User: The binder I'm looking at covers a largely hydrophobic surface of helices and neighbouring loops on a bacterial DUF2889 domain-containing protein.

The target is: MVDILCFSRNNATTVEQMDKDTLVSSCRLQDTLMDLLVVIQVKTPDLEITDIQAKISRSSEAEVPDIQTTLKKVIGVRVGPGIKKIVKGLIGKSATERKLVFMIGECCNGIILSFTKQVLNTAPDDWEGEKNFFANMVKNSPRLYNSCAALSSVSPLMEGIEPP

The starting 83-residue minibinder is: HFAGFFFGFFFSRNFSPIEVLVIIRAFAVYVKEEYKTKEEREEVYDEVDDIFKNHKKEFEKKQNAYGDFLDDILDLLRFLLEQ

This is the structural model for those sequences.
Amino acid sequence: MVDILCFSRNNATTVEQMDKDTLVSSCRLQDTLMDLLVVIQVKTPDLEITDIQAKISRSSEAEVPDIQTTLKKVIGVRVGPGIKKIVKGLIGKSATERKLVFMIGECCNGIILSFTKQVLNTAPDDWEGEKNFFANMVKNSPRLYNSCAALSSVSPLMEGIEPP
Amino acid sequence: HFAGFFFGFFFSRNFSPIEVLVIIRAFAVYVKEEYKTKEEREEVYDEVDDIFKNHKKEFEKKQNAYGDFLDDILDLLRFLLEQ
């Protein structure tokens, strides 16, 4: 039997720690029509974008002149609430630019989701380990206290924690 | 309902994305301690999922980080509850 592949798309985002203060997030979008790569470098703890690069290895769309200069406008923006709207306003609206904006968004989501290692915490599976983890989080960010039932004054997780 | 309590705090405060992840982790730990059966935990998840999806347009209108990765947050919560 003959199978004919009519379309294929890969969208992969990876985040790597380059050093103790720097994360590198890359998004690669490859399909039958294009091969695009976006890489951002982000400095902790403020999550400031310190570098951005794009590589257009293959595209059916018209080339965007000075795309690297346009991308540099994103340097200094912090990954956080509203970043996708800010990036959209800084870049542009051509077909290629819209895809790059999408891919920058994927890089930023990856940065946020990369903290799942810290949040999932490979610390001990005992209850005291959990309590210590959340006590430390509340100490570093007091507004977390009473943000949900799990972090409230009646929660077993908050036992022994002084209200901030 | 505590799911409504959780939702109200999300809308009433501008939590950072890292703070949101900590809240989700804490919520998962709390739910797993309070509800011991898979069926009970699925009911909690379904309540949270329903609340978020019924208000998805509001998340997107406010153009905050929640609207950009809401589905990923819900997937993380489901994963944690199934551990």
């Amino acid at each position: 039997m003959v199978d004919i592949l009519c379309f294929s798309r890969n969208n992969a985002t990876t985040v790597e720690q380059m050093d103790k203060d720097t994360l590198v997030s890359s998004c690669r979008l490859q399909d039958t029509l294009m091969d695009l790569l976006v890489v951002i470098q982000v400095k902790t703890p403020d999550l400031e974008i310190t570098d951005i690069q794009a590589k257009i290895s293959r595209s059916s769309e018209a080339e965007v002149p000075d795309i690297q200069t346009t991308l540099k406008k994103v340097i200094g923006v912090r990954v956080g609430p509203g970043i996708k709207k800010i990036v959209k306003g800084l870049i542009g609206k051509s077909a290629t630019e819209r895809k790059l904006v999408f891919m920058i968004g994927e890089c930023c989501n990856g940065i946020i989701l990369s903290f799942t290692k810290q949040v999932l915490n490979t610390a001990p599976d005992d209850w005291e380990g959990e309590k210590n983890f959340f006590a430390n989080m509340v100490k570093n960010s007091p507004r977390l206290y009473n943000s949900c039932a799990a972090l409230s004054s009646v929660s077993p997780l908050m036992e022994g924690i002084e209200p901030p | 309902h505590f799911a409504g309590f959780f939702f109200g705090f999300f809308f009433s405060r501008n939590f950072s994305p890292i703070e949101v992840l900590v809240i989700i982790r804490a919520f998962a730990v709390y739910v797993k301690e309070e509800y011991k059966t898979k069926e009970e935990r699925e009911e909690v998840y379904d309540e949270v999922d329903d609340i978020f999806k019924n208000h998805k347009k509001e998340f997107e209108k406010k153009q905050n980080a929640y609207g950009d990765f809401l589905d990923d947050i819900l997937d993380l919560l489901r994963f944690l509850l199934e551990q």

How do they fit together?

Advisor: The binder's second helix lies along target F115, F134 and L144, its fourth follows target I112 to L120, and its N-terminal stretch meets the target loop around S147. Every structure and outcome here is a model's prediction, plausible but untested by experiment.

User: Would a mutant with E19→R, A26→Y and Q63→N outcompete the starting design for the target?

Advisor: No, it is predicted to lose badly. Originally, binder E19 forms a salt bridge with target R143, A26 nestles against target F134 and L151, and Q63 touches target K85. The mutant has no reliable pose. Charge repulsion or crowding could be responsible, but no single mutation can be blamed.

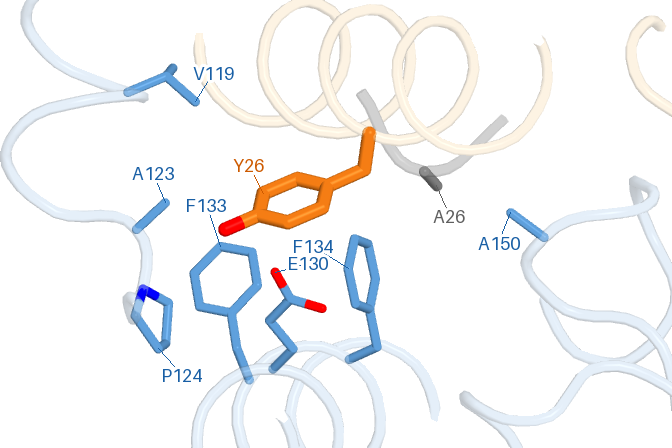
A26→Y near target E130, F133 and F134, with the old side chain gray, the new one orange and target residues blue. Throughout, dashed lines are the polar contacts of just the one model drawn; the description keeps to bonds found in a majority of the models.

User: Before I order F6→Q, does it hurt binding?

Advisor: No, it is predicted to help, and this becomes the working design. In the binder's N-terminal loop, F6 rests on target C148, whereas Q6 touches target A149 and makes a backbone hydrogen bond to it. Binder G8 and F9 gain backbone bonds to target S147 and N146, suggesting that the whole stretch settles better.

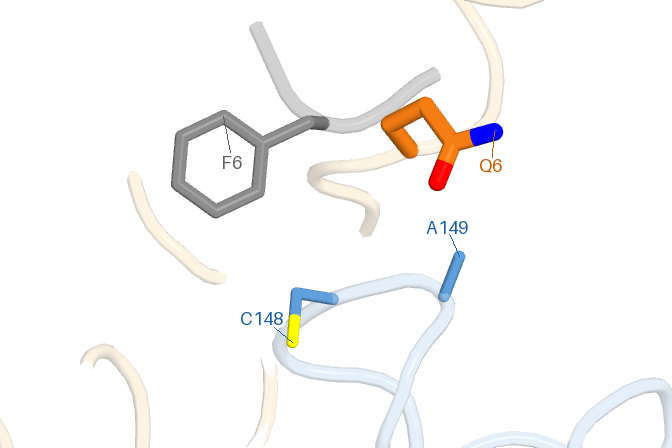
F6→Q beside target C148 and A149.

User: Where does E34→T land relative to the working design?

Advisor: On par in the predictions, so it isn't kept. Binder E34, in the second helix, only grazes target P156, and threonine makes no lasting contact. The position seems peripheral.

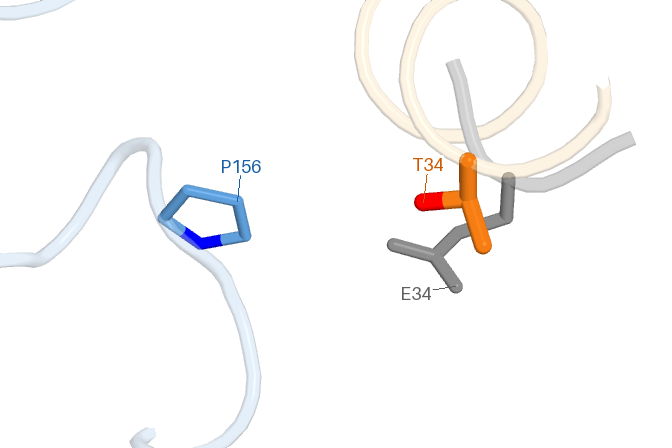
E34→T near target P156.

User: If the binder carried R25→Y, would binding get stronger?

Advisor: No, predicted binding stays about the same, and R25 remains. Both side chains reach from the second helix to target V119, A123, F133 and F134. Tyrosine gives up the salt bridge to target E130 but adds target L120, perhaps an even trade.

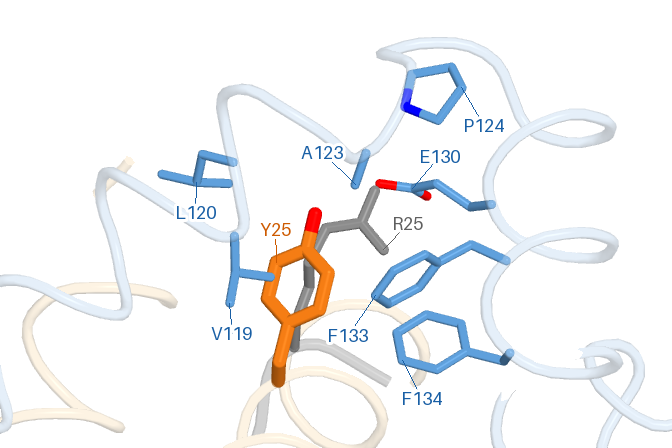
R25→Y among target V119, L120, E130 and F134.

User: Will F10→L let the binder engage the target more strongly?

Advisor: No, less strongly in the model, so F10 stays. This first-helix residue bonds to target S147 through its backbone. Leucine loses steady contact, and the backbone bonds from binder Q6 and G8 disappear too. The ring may help hold this stretch in place.

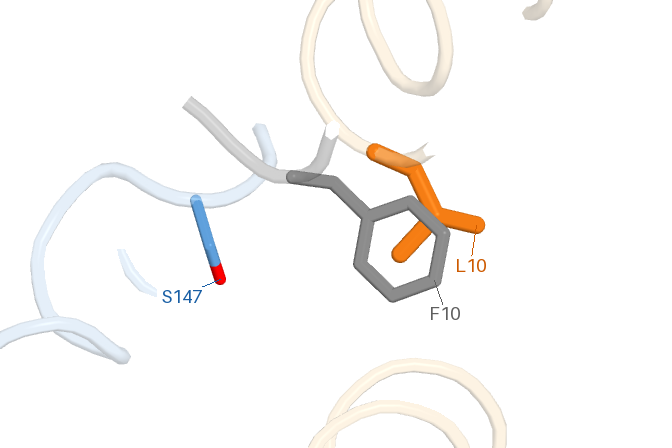
F10→L beside target S147.

User: Would the E19→K mutant outcompete the working design?

Advisor: No, it would plausibly lose. Lysine keeps glutamate's hydrogen bond to target S141 and contact with target L144, but cannot form the salt bridge with target R143. Putting two positive charges together probably explains the loss. E19 stays.

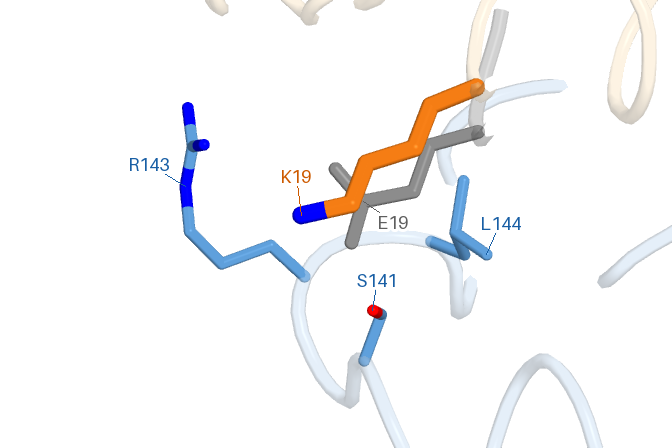
E19→K near target S141, R143 and L144.

User: Does Q6→Y hurt binding?

Advisor: No, it is predicted to be essentially neutral, and Q6 stays. Tyrosine packs less against target A149 but preserves the backbone bond to it. That bond may matter more than side-chain size, though the contacts don't explain why phenylalanine lacks it.

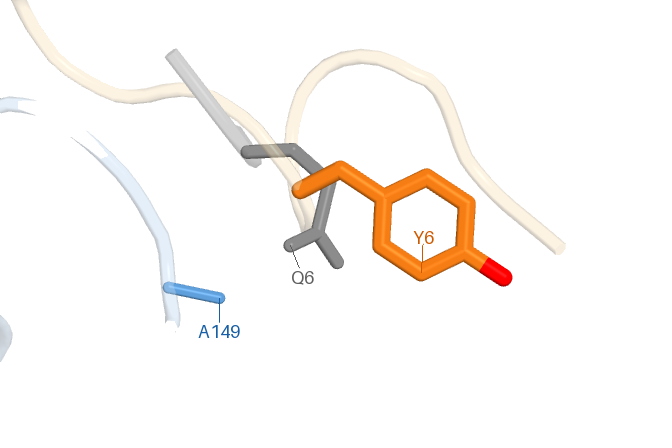
Q6→Y beside target A149.

User: Where does the mutant with F27→R and Y30→I land?

Advisor: Far below the working design in the predictions, so both are dropped. On the second helix, binder F27 covers target C148, while Y30 spans target A149, A150, S155 and P156. No dependable pose emerges without them. This mostly nonpolar patch may need broad rings, but the two effects can't be separated.

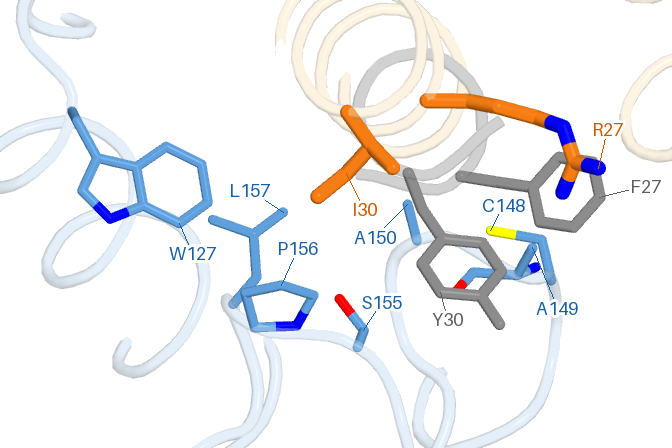
F27→R and Y30→I near target C148, A149, A150 and P156.

User: With L76→F, would binding get stronger?

Advisor: Yes, it is expected to, and this mutant becomes the working design. From the fourth helix, leucine reaches only target T116. Phenylalanine also reaches target V119 and L120, and binder F79 joins it on L120. The larger ring probably buries more of this hydrophobic helix face.

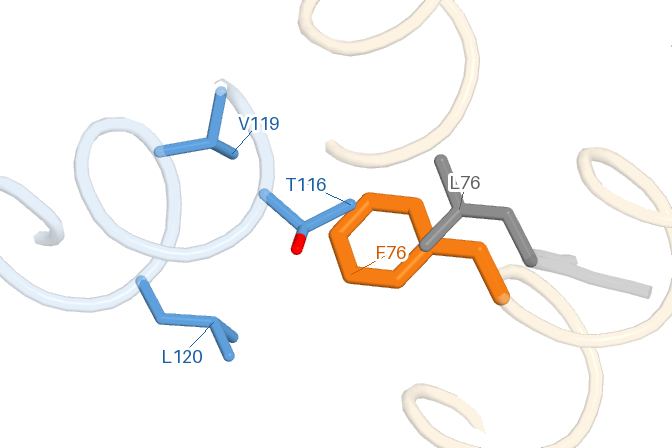
L76→F against target T116, V119 and L120.

User: Will A26→Y on its own strengthen engagement?

Advisor: No, predicted binding is far weaker, so alanine stays. Tyrosine adds target F133 and M137 to alanine's contacts with target F134 and L151, but binder P17, R25 and A65 each lose a contact. The ring probably wedges the partners apart where only a small residue fits.

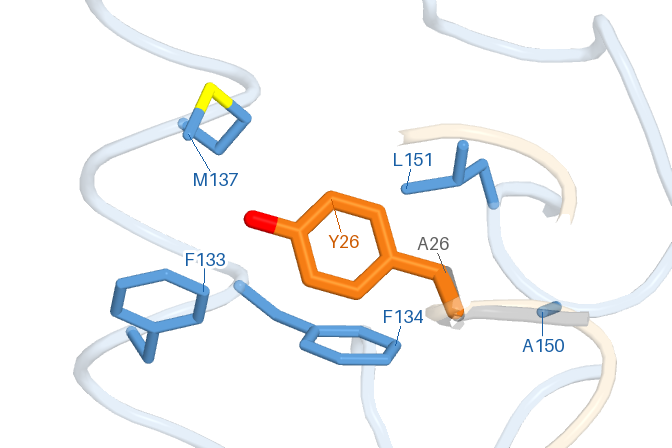
A26→Y among target F133, F134, M137 and L151.

User: Would E33→F together with F69→L outcompete the working design?

Advisor: Yes, plausibly it would, and both carry forward. Binder position 33 keeps target W127 and adds target P156, two rings well suited to phenylalanine. In the fourth helix, F69 touches only target I112, while leucine also reaches target N109 and L113. Either mutation, or both, could supply the gain.

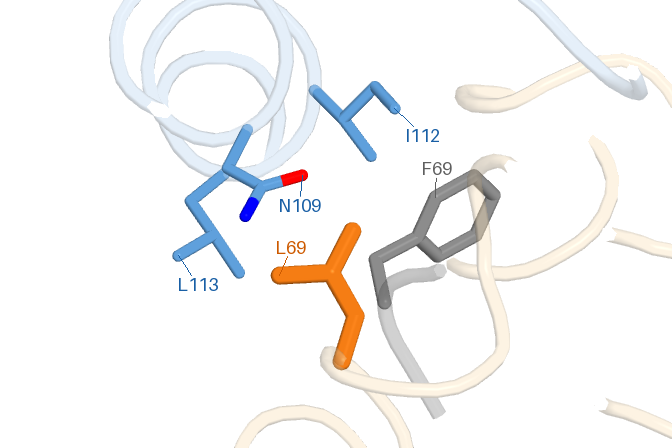
F69→L against target N109, I112 and L113.

User: Before I order V29→F with F33→E and F76→L, does the combination hurt?

Advisor: Yes, predicted binding suffers greatly, so it is set aside. Binder F29 touches the same target residues as valine, W127, E130 and L157, despite its bulk. E33 loses target P156, and L76 loses target T116 and V119. Lost packing and crowding may both contribute.

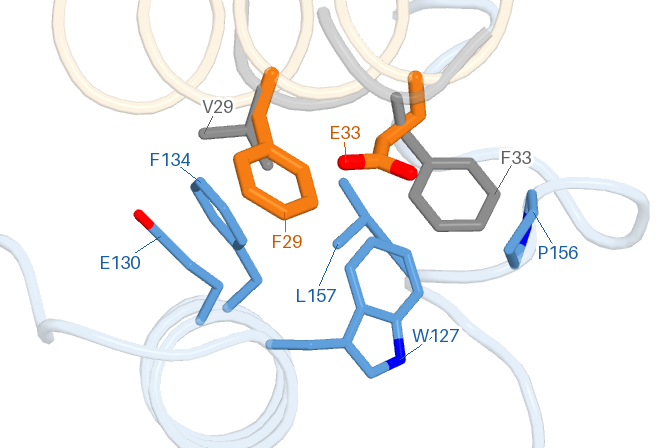
V29→F and F33→E near target W127, E130, P156 and L157.

User: Where does E19→Q with V22→I land?

Advisor: Far below the working design in the model, and neither is kept. Binder E19 pairs with target R143, and V22 fits against target F134 and M137, but the mutant's placement is uncertain. Losing the charge is a likely liability, as with lysine, and isoleucine may also be too large.

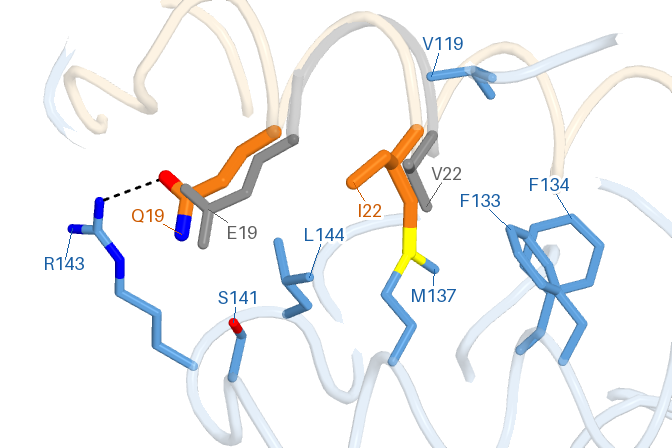
E19→Q and V22→I near target F134, M137, S141 and R143.

User: If the binder carried A65→I, would binding get stronger?

Advisor: No, it is predicted to stay about the same, so the working design is unchanged. In the fourth helix, alanine touches only target P81. Isoleucine adds a backbone bond there and reaches target I83, K84, C108, N109 and I112. Binder Q6 and F9 lose their backbone bonds, however, possibly offsetting the extra packing.

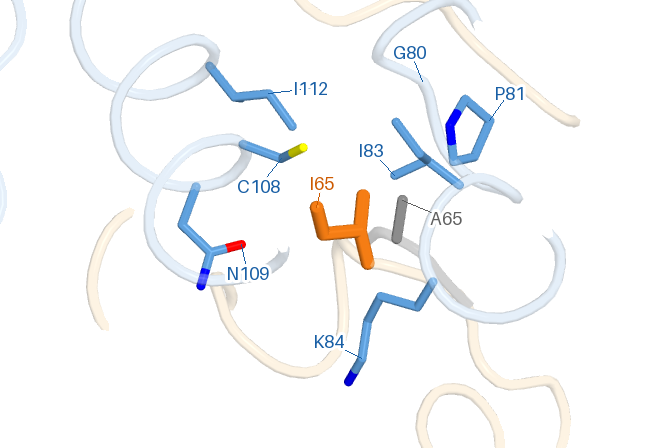
A65→I among target P81, K84, C108 and I112.

User: Will F15→A, I18→L and A65→I together let it engage more strongly?

Advisor: Yes, more strongly by prediction, and all three are kept. Binder loop residue 15 gives up its packing on target R143, L144 and S147, just brushing target P81 and R143. L18 keeps target F115 and adds target M137, while I65 again spreads from target P81 to I112. Binder A3 and Q6 now form backbone bonds to target A149 and S147. Since A65→I alone is neutral, the gain seems to need at least one of the other mutations.

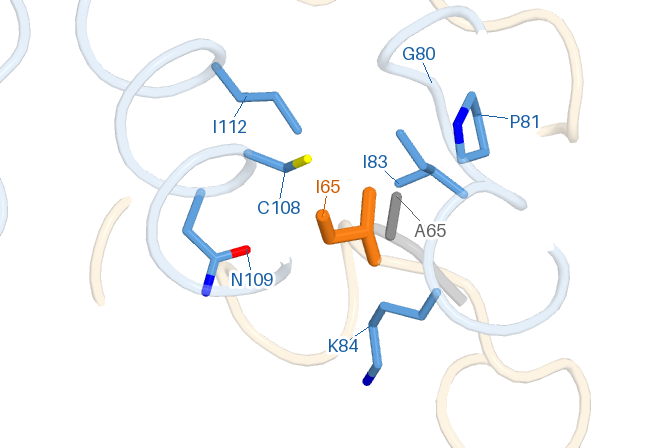
A65→I beside target P81, K84, N109 and I112.

User: Which design is best overall?

Advisor: That last mutant, predicted to bind far better than the starting design, with a confidently modelled interface. It carries F6→Q, F15→A, I18→L, E33→F, A65→I, F69→L and L76→F.

Its sequence is: HFAGFQFGFFFSRNASPLEVLVIIRAFAVYVKFEYKTKEEREEVYDEVDDIFKNHKKEFEKKQNIYGDLLDDILDFLRFLLEQ

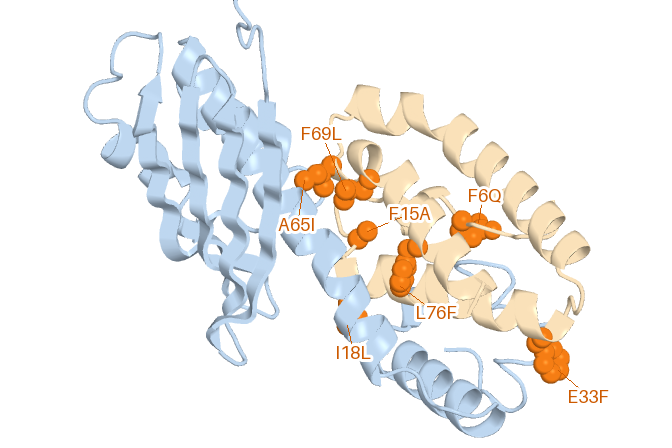
The final complex, with the target pale blue, the binder pale orange and side chains that differ from the start as orange spheres.

User: So what does this target want from a binder?

Advisor: The predictions favor a hydrophobic second helix with an acid at binder position 19, facing target R143, and a small residue at 26, against target F134 and L151. On the fourth helix, they favor phenylalanine at 76 over target T116, V119 and L120. Near the N-terminus, they favor backbone bonding to the target's S147 loop, with glutamine or tyrosine at 6 and phenylalanine at 10.

Evidence from combined mutations, which is less certain, supports valine at binder positions 22 and 29, aromatics at 27, 30 and 33, alanine at 15 and aliphatic residues at 18, 65 and 69. Positions 25 and 34 tolerate the changes tried. Avoid positive charge at 19, bulk at 26, and the assumption that more contacts mean stronger predicted binding.